# Fitting a nanobody to a tRNA-binding domain

How does a binder grip a surface where small nonpolar patches lie among acidic side chains and exposed backbone? Covering nonpolar atoms tends to help, but polar groups stripped of water need new partners. This site on the tRNA-binding domain of *Methanoregula boonei* methionine–tRNA ligase poses that problem.

Target sequence: DFSKVEIKTGKVLAAESIPKSSKLLKLQVDIGGETRQIVSGIAAFYKPDELVGKDVIVLTNLAPAKIFGVESNGMILAAGDAASLLTPLKPVEPGTKIR

Starting nanobody: ELQLVESGGGLVQAGGSLTVSCAASGFTPDYDIIHWSRQAPGKERELVATIIKSGKTGYADTVKGRFTISRDNAKNTLYLQMNSLKPEDTAMYYCARFEPKKPGKAYWGQGTQVTVSG

Computed backbone of the complex, before any changes:
């Protein structure tokens, strides 16, 4: 059921590499007045500095996970093997619900 | 509660420079992320610059090379140095802090107006 999944827009506030990992970035994402730390396997395709200020689509109701020892509280949606990040075509406020 | 107060906005000619600042007062717990955002009339608020606890900075593409975020921990003050200002930089500039724990509380200032003529 799609209705059981909580998906919101988010804005990337910060991004950094994770030491000793060539695959993972640690992101701080604003989902509407609340920040989520999210670990994402997109480092091969995106450098941290190009992500700052970008809008992304966030799955917000996942259980917390630890990835490479770092807590992750959400998932950033991407398409395909090249991890093409999903983003709204028109600007929206962070935390806008996907319906 | 934490209070954030921006200042230093004003009218400046295109090509000019301006520094805005954000003073934090009240209870000021440690935060992982501090940033500047701006909102022009009729537009969505956009991120301008961030600084994280380690001192690493990030910038939106629209301001890279022109703006510098910095912080004076002794004064609990965040700065944004804006150079080579353009009319499209005209906006209300807000500072914000996010609590590191999830779910965190965001603290926003009331903003300072920057107007670039030209």
């Amino acid at each position: 059921d799609f209705s059981k999944v909580e998906i919101k827009t988010g804005k990337v506030l910060a991004a950094e590499s994770i030491p000793k990992s060539s695959k993972l970035l640690k992101l701080q994402v604003d989902i509407g007045g609340e920040t989520r730390q999210i670990v994402s396997g997109i480092a091969a395709f995106y450098k941290p500095d190009e992500l700052v200020g970008k809008d992304v689509i966030v799955l917000t109701n996942l259980a917390p996970a630890k990835i490479f020892g770092v807590e992750s509280n959400g998932m950033i949606l991407a398409a395909g093997d090249a991890a093409s990040l999903l983003t709204p075509l028109k600007p929206v406020e962070p935390g806008t619900k996907i319906r | 509660e934490l209070q954030l107060v921006e200042s230093g906005g004003g009218l400046v000619q295109a090509g000019g420079s301006l520094t805005v600042s954000c003073a934090a007062s009240g209870f000021t717990p440690d935060y992982d992320i501090i940033h500047w955002s701006r909102q022009a009339p009729g537009k969505e608020r956009e991120l301008v610059a961030t600084i994280i606890k380690s001192g690493k900075t990030g910038y939106a593409d629209t301001v890279k090379g022109r703006f510098t975020i910095s912080r004076d921990n002794a004064k609990n003050t965040l700065y944004l140095q804006m150079n080579s200002l353009k009319p499209e930089d005209t906006a209300m500039y807000y500072c914000a802090r996010f609590e590191p724990k999830k779910p965190g509380k965001a603290y926003w200032g009331q903003g300072t107006q920057v107007t670039v003529s030209g």

All structures and binding effects here are model predictions, not experimental findings. Numbering runs sequentially along each chain, and residues are the nanobody's unless marked as the target's. Each mutant is made from, and compared with, the best design so far, called the parent.

## Mutant 1

Would dropping Ile52Glu/Gly58Val/Lys102Asn mean missing a better binder? No, predicted binding is about the same, so the parent stays. Val58 packs against target Val52 and Asn102 hydrogen-bonds to target Gln37's backbone. These gains may be offset: Glu52 sits near the like-charged target Glu16, and Thr50 loses its hydrogen bond to target Leu13.

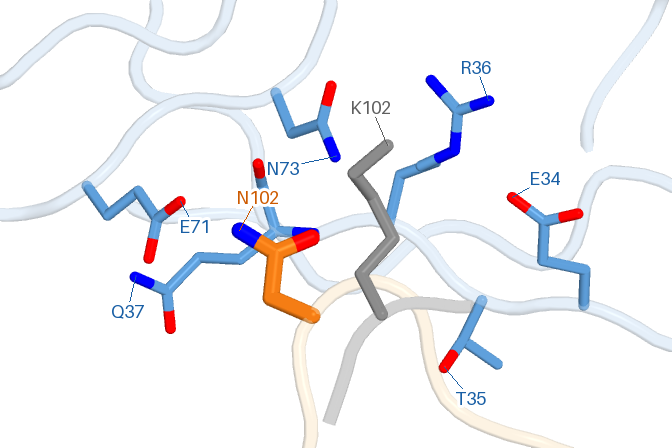
Lys102Asn, with the old side chain gray, the new one orange, and target Glu34, Thr35, Arg36, Gln37, Glu71 and Asn73 blue. Throughout, dashed lines are the polar contacts of just the one model drawn; the discussion ignores those that don't recur across predictions.

## Mutant 2

Does Ile33Gln favour binding or disfavour it? The model strongly disfavours it and finds no reliable pose. In the parent, Ile33 of CDR1 rests against target Leu13 and Gln28, so a polar amide probably suits this spot poorly.

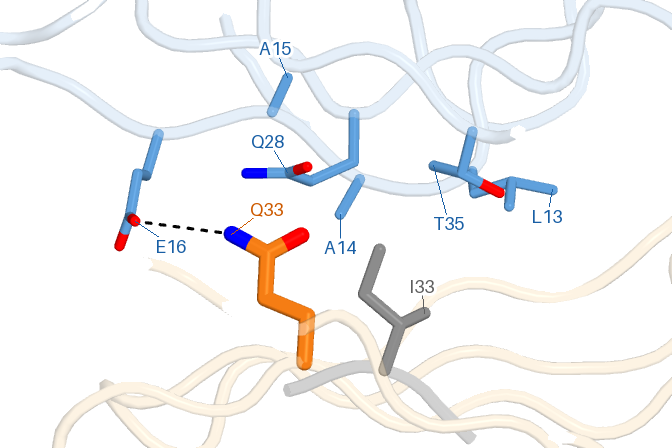
Ile33Gln beside target Leu13, Ala14, Ala15, Glu16, Gln28 and Thr35.

## Mutant 3

Is binding impaired by Lys56Ile/Gly58Tyr/Ala106Ser? Yes, predicted binding falls sharply, and the nanobody's placement becomes uncertain. In the parent, Lys56 hydrogen-bonds to target Ala15's backbone, Gly58 grazes target Val52, and Ala106 contacts target Gly33. Isoleucine cannot supply that bond and tyrosine may crowd CDR2, but no single mutation can be blamed.

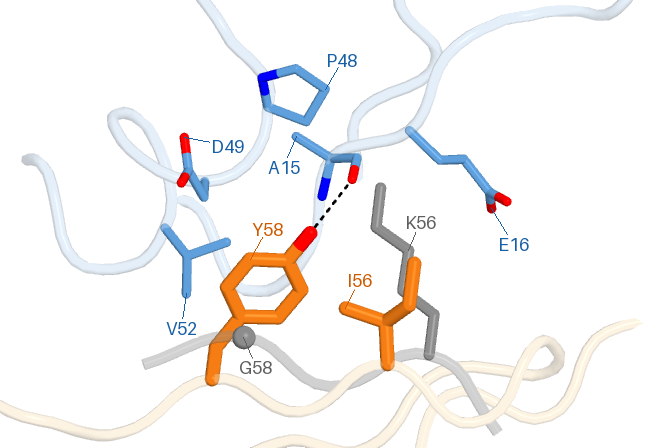
Gly58Tyr and Lys56Ile near target Ala15, Glu16, Pro48, Asp49 and Val52.

## Mutant 4

Does Thr50Phe/Gly104Ser leave binding unchanged? No, computed binding goes far down, with no dependable pose. The parent's Thr50, in CDR2, both packs against target Leu13 and hydrogen-bonds to its backbone, whereas Gly104 only brushes target Gly33 and Glu34. Bulky phenylalanine, lacking a hydroxyl, seems the likelier cause, though it is not tested alone.

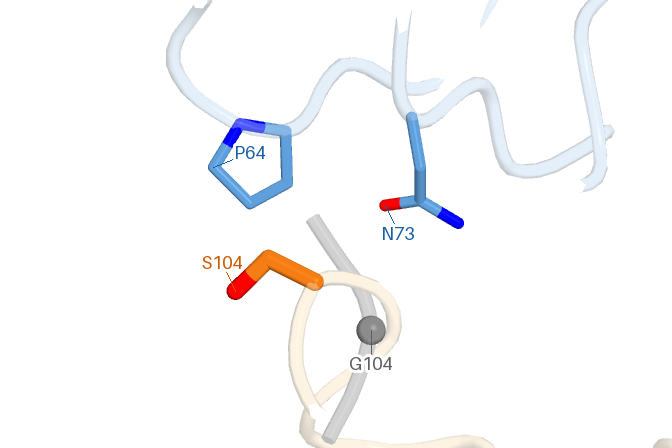
Gly104Ser near target Pro64 and Asn73, with the parent laid onto the mutant's pose.

## Mutant 5

Would skipping Thr50Ile/Pro103Asn mean missing a better binder? No, predicted binding declines steeply, and the new contacts cannot be trusted. Isoleucine branches like threonine but lacks the hydroxyl for target Leu13's backbone. That again suggests Thr50 matters, although replacing Pro103, which lies against target Glu34, may contribute.

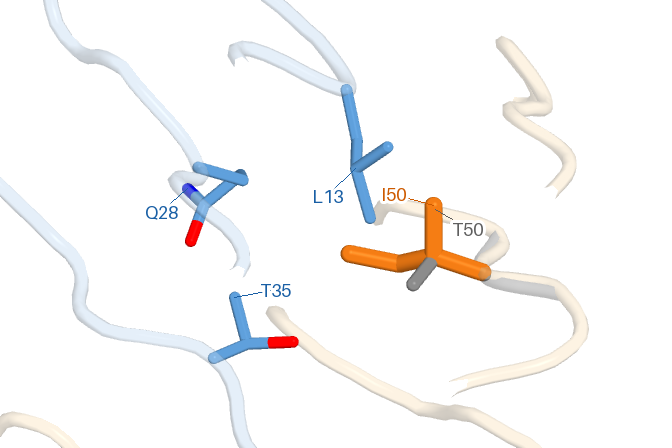
Thr50Ile near target Leu13, Gln28 and Thr35, with the parent laid onto the mutant's pose.

## Mutant 6

Does Phe98Trp/Ala106Ser favour binding or disfavour it? It favours predicted binding and becomes the parent. In CDR3, Trp98 keeps phenylalanine's contacts with target Leu13, Asp30, Gly33 and Thr35 and adds target Glu34. Ser106 touches target Gly33 more lightly than alanine does. The larger ring plausibly helps, but its effect is not isolated.

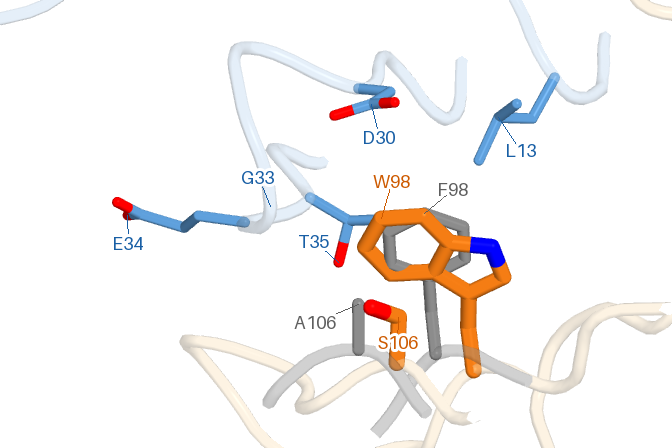
Phe98Trp and Ala106Ser with target Leu13, Asp30, Gly33, Glu34 and Thr35.

## Mutant 7

Is binding impaired by Lys56Thr/Lys101Gly/Pro103Arg? No, modelled binding is roughly preserved, and the parent stays. Position 56 loses its hydrogen bond to target Ala15, position 103 leaves target Glu34, and Gly101 merely grazes target Thr35. Compensation may come from Lys64 forming a salt bridge with target Asp49 and Lys102 hydrogen-bonding to target Asn73.

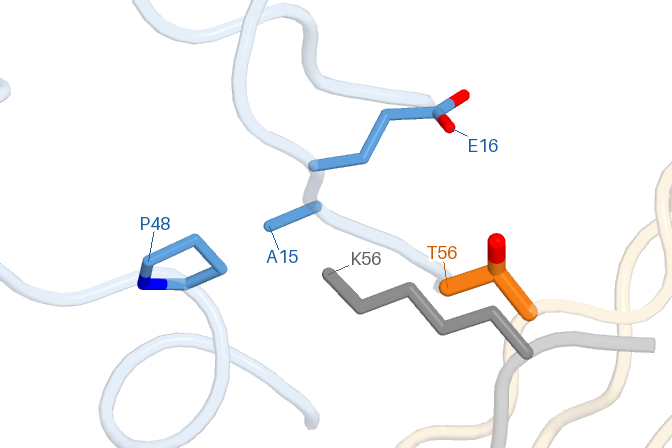
Lys56Thr near target Ala15, Glu16 and Pro48.

## Mutant 8

Does Ile52Leu/Trp98Arg/Ser106Val leave binding unchanged? No, predicted binding goes up slightly, and all three mutations carry forward. Leu52 keeps contact with target Glu16 and adds target Ala14. Arg98 gives up target Gly33 and Glu34 but gains a salt bridge with target Asp30 and a hydrogen bond to target Thr35, while Val106 settles against target Gly33. Arginine's nonpolar stem and charged tip appear to suit this mixed patch, though the credit cannot be divided.

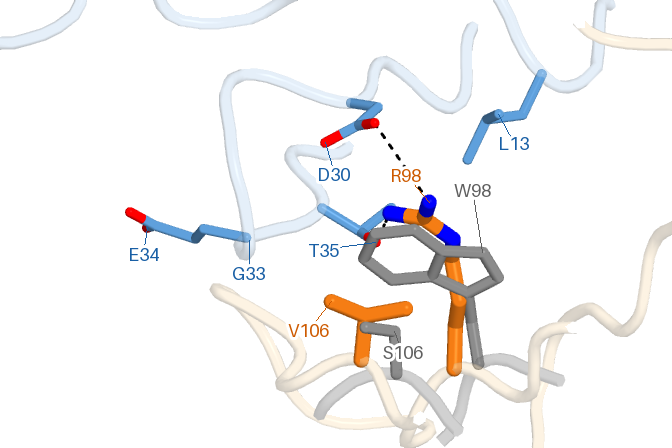
Trp98Arg and Ser106Val with target Leu13, Asp30, Gly33, Glu34 and Thr35.

## Mutant 9

Would dropping Gly104Ser mean missing a better binder? Yes, it is predicted to bind better and becomes the parent. Gly104 hydrogen-bonds to target Thr35 backbone to backbone. Serine also bonds to that backbone, and its hydroxyl may offer better geometry. This casts further suspicion on Thr50Phe in mutant 4, although the parent differs.

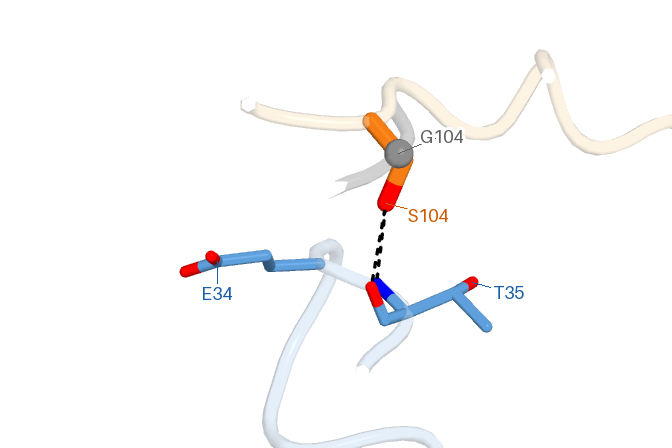
Gly104Ser beside target Glu34 and Thr35.

## Mutant 10

Does Lys101Gly favour binding or disfavour it? Neither, the model suggests, so the parent stays. Position 101 has no lasting target contact either way. Shifts elsewhere, including a salt bridge between Lys56 and target Glu16, bring no evident net gain.

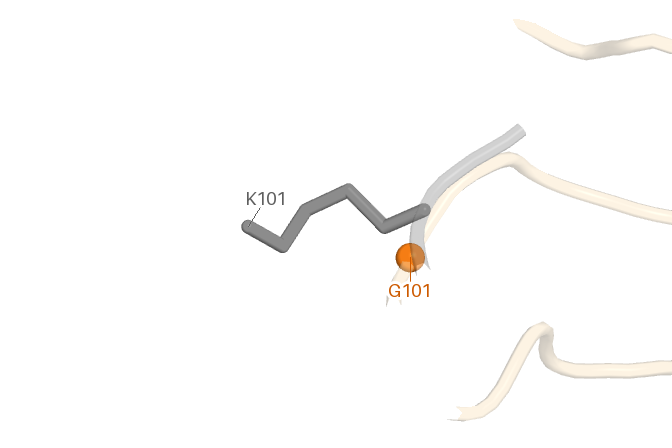
Lys101Gly, with no target residue close enough to draw.

## Mutant 11

Is binding impaired by Tyr59Val/Arg98Leu/Ser104Tyr? Yes, predicted binding is severely impaired, and no convincing pose emerges. Leucine cannot reproduce arginine's polar bonds with target Asp30 and Thr35, and tyrosine may be too large for serine's place by target Thr35. The parent's Tyr59 only brushes target Asp49 and Val52, but any of the three mutations could contribute.

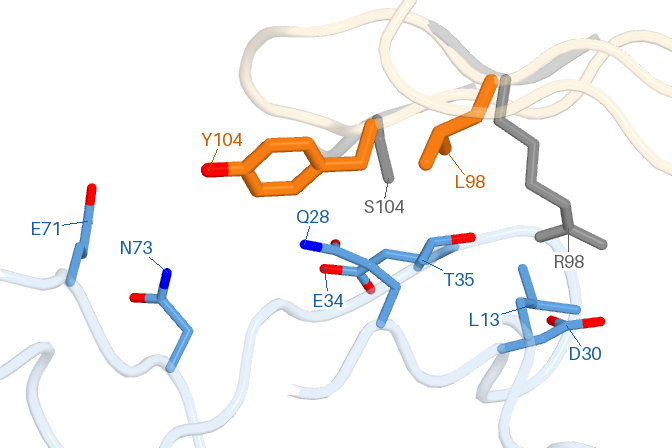
Arg98Leu and Ser104Tyr with target Leu13, Gln28, Asp30, Glu34, Thr35, Glu71 and Asn73.

## Mutant 12

Does Pro103Arg leave binding unchanged? No, computed binding goes down slightly. Pro103 has no steady partner in this parent, whereas arginine forms a salt bridge with target Glu34. However, neighbouring Ser104 loses its hydrogen bond to target Thr35, which may outweigh the new charge pair.

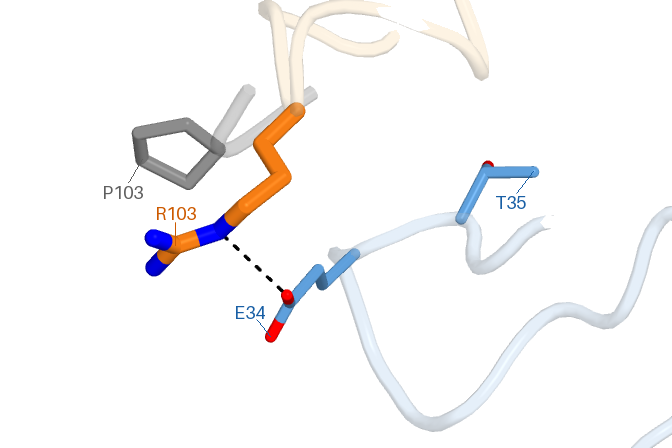
Pro103Arg beside target Glu34 and Thr35.

## Mutant 13

Would omitting Lys56Thr/Lys101Gly mean missing a better binder? No, it is expected to bind about the same, so the parent stays. Thr56 keeps lysine's packing against target Glu16 and adds a hydrogen bond, while position 101 remains unengaged. Framework Glu44 loses contact with target Pro91 and Val92, perhaps cancelling any gain.

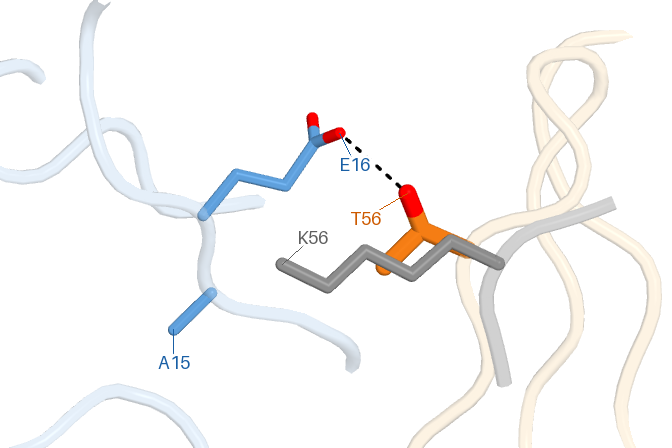
Lys56Thr beside target Ala15 and Glu16.

## Mutant 14

Does Ile34Met/Pro103Arg favour binding or disfavour it? It disfavours predicted binding. Nanobody position 34 has no stable target contact before or after. Arg103 again pairs with target Glu34 but also approaches the positive target Arg36, and Ser104 again loses its hydrogen bond. Both may hurt despite contacts gained elsewhere, and an indirect effect of methionine remains possible.

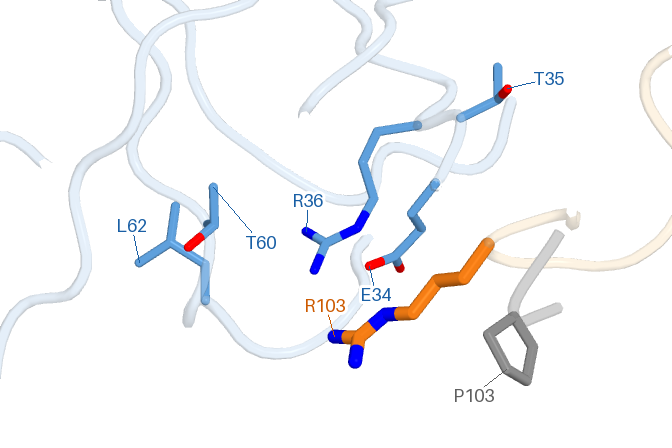
Pro103Arg near target Glu34, Thr35, Arg36, Thr60 and Leu62.

## Mutant 15

Is binding impaired by Leu52Arg? Yes, modelled binding is impaired. Arginine trades leucine's packing against target Ala14 and Glu16 for a salt bridge with that glutamate and contact with target Gln28. Ser104 also loses its hydrogen bond to target Thr35. The new charge pairing apparently fails to repay these losses.

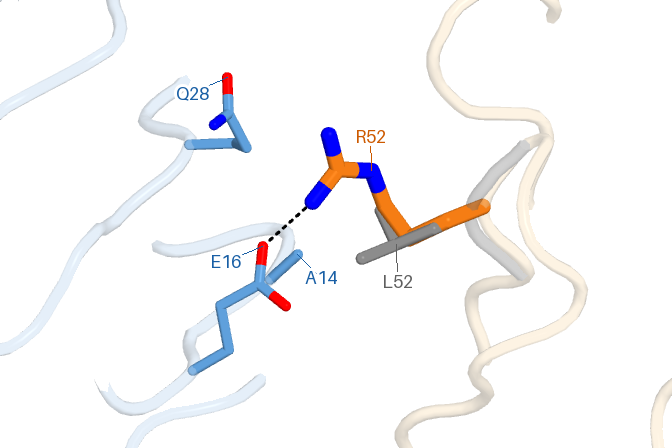
Leu52Arg with target Ala14, Glu16 and Gln28.

## What this target wants

The best design is mutant 9, carrying Ile52Leu/Phe98Arg/Gly104Ser/Ala106Val relative to the start. It is predicted to bind far better than the starting nanobody, with moderate confidence in the modelled interface.

Final sequence: ELQLVESGGGLVQAGGSLTVSCAASGFTPDYDIIHWSRQAPGKERELVATILKSGKTGYADTVKGRFTISRDNAKNTLYLQMNSLKPEDTAMYYCARREPKKPSKVYWGQGTQVTVSG

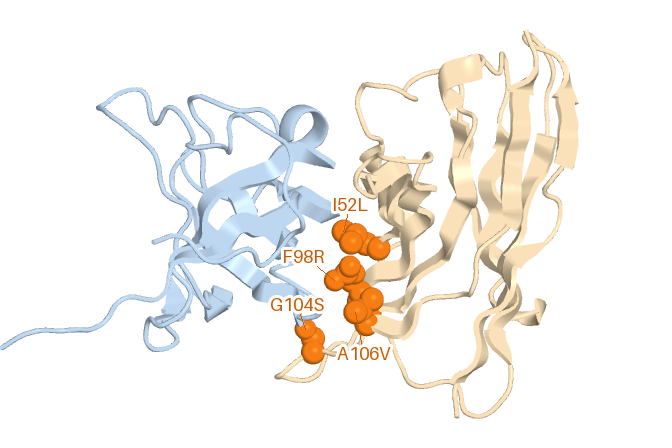
The final complex, with the target pale blue, the nanobody pale orange, and side chains that differ from the start as orange spheres.

The predictions favour modest-sized side chains around target Leu13, Ala14 and Gln28: nonpolar Ile33, Leu47 and Leu52, plus Thr50 with its hydrogen bond to the target backbone. Framework Asp61 and Lys64 add polar links to target Lys54 and Asp49.

In CDR3, they favour a large residue at 98 spanning target Leu13 and Asp30, with arginine adding charge pairing, accompanied by Val106 against target Gly33. Serine at 104, bonded to target Thr35's backbone, is the only gain traced to a single mutation. Threonine at 56 and glycine at 101 are tolerated.

The predictions argue against glutamine at 33 and, less directly, against bulkier replacements for Thr50 or Ser104. They also discourage arginine at 52 or 103: wherever it gains a salt bridge, the Ser104 hydrogen bond disappears and predicted binding falls.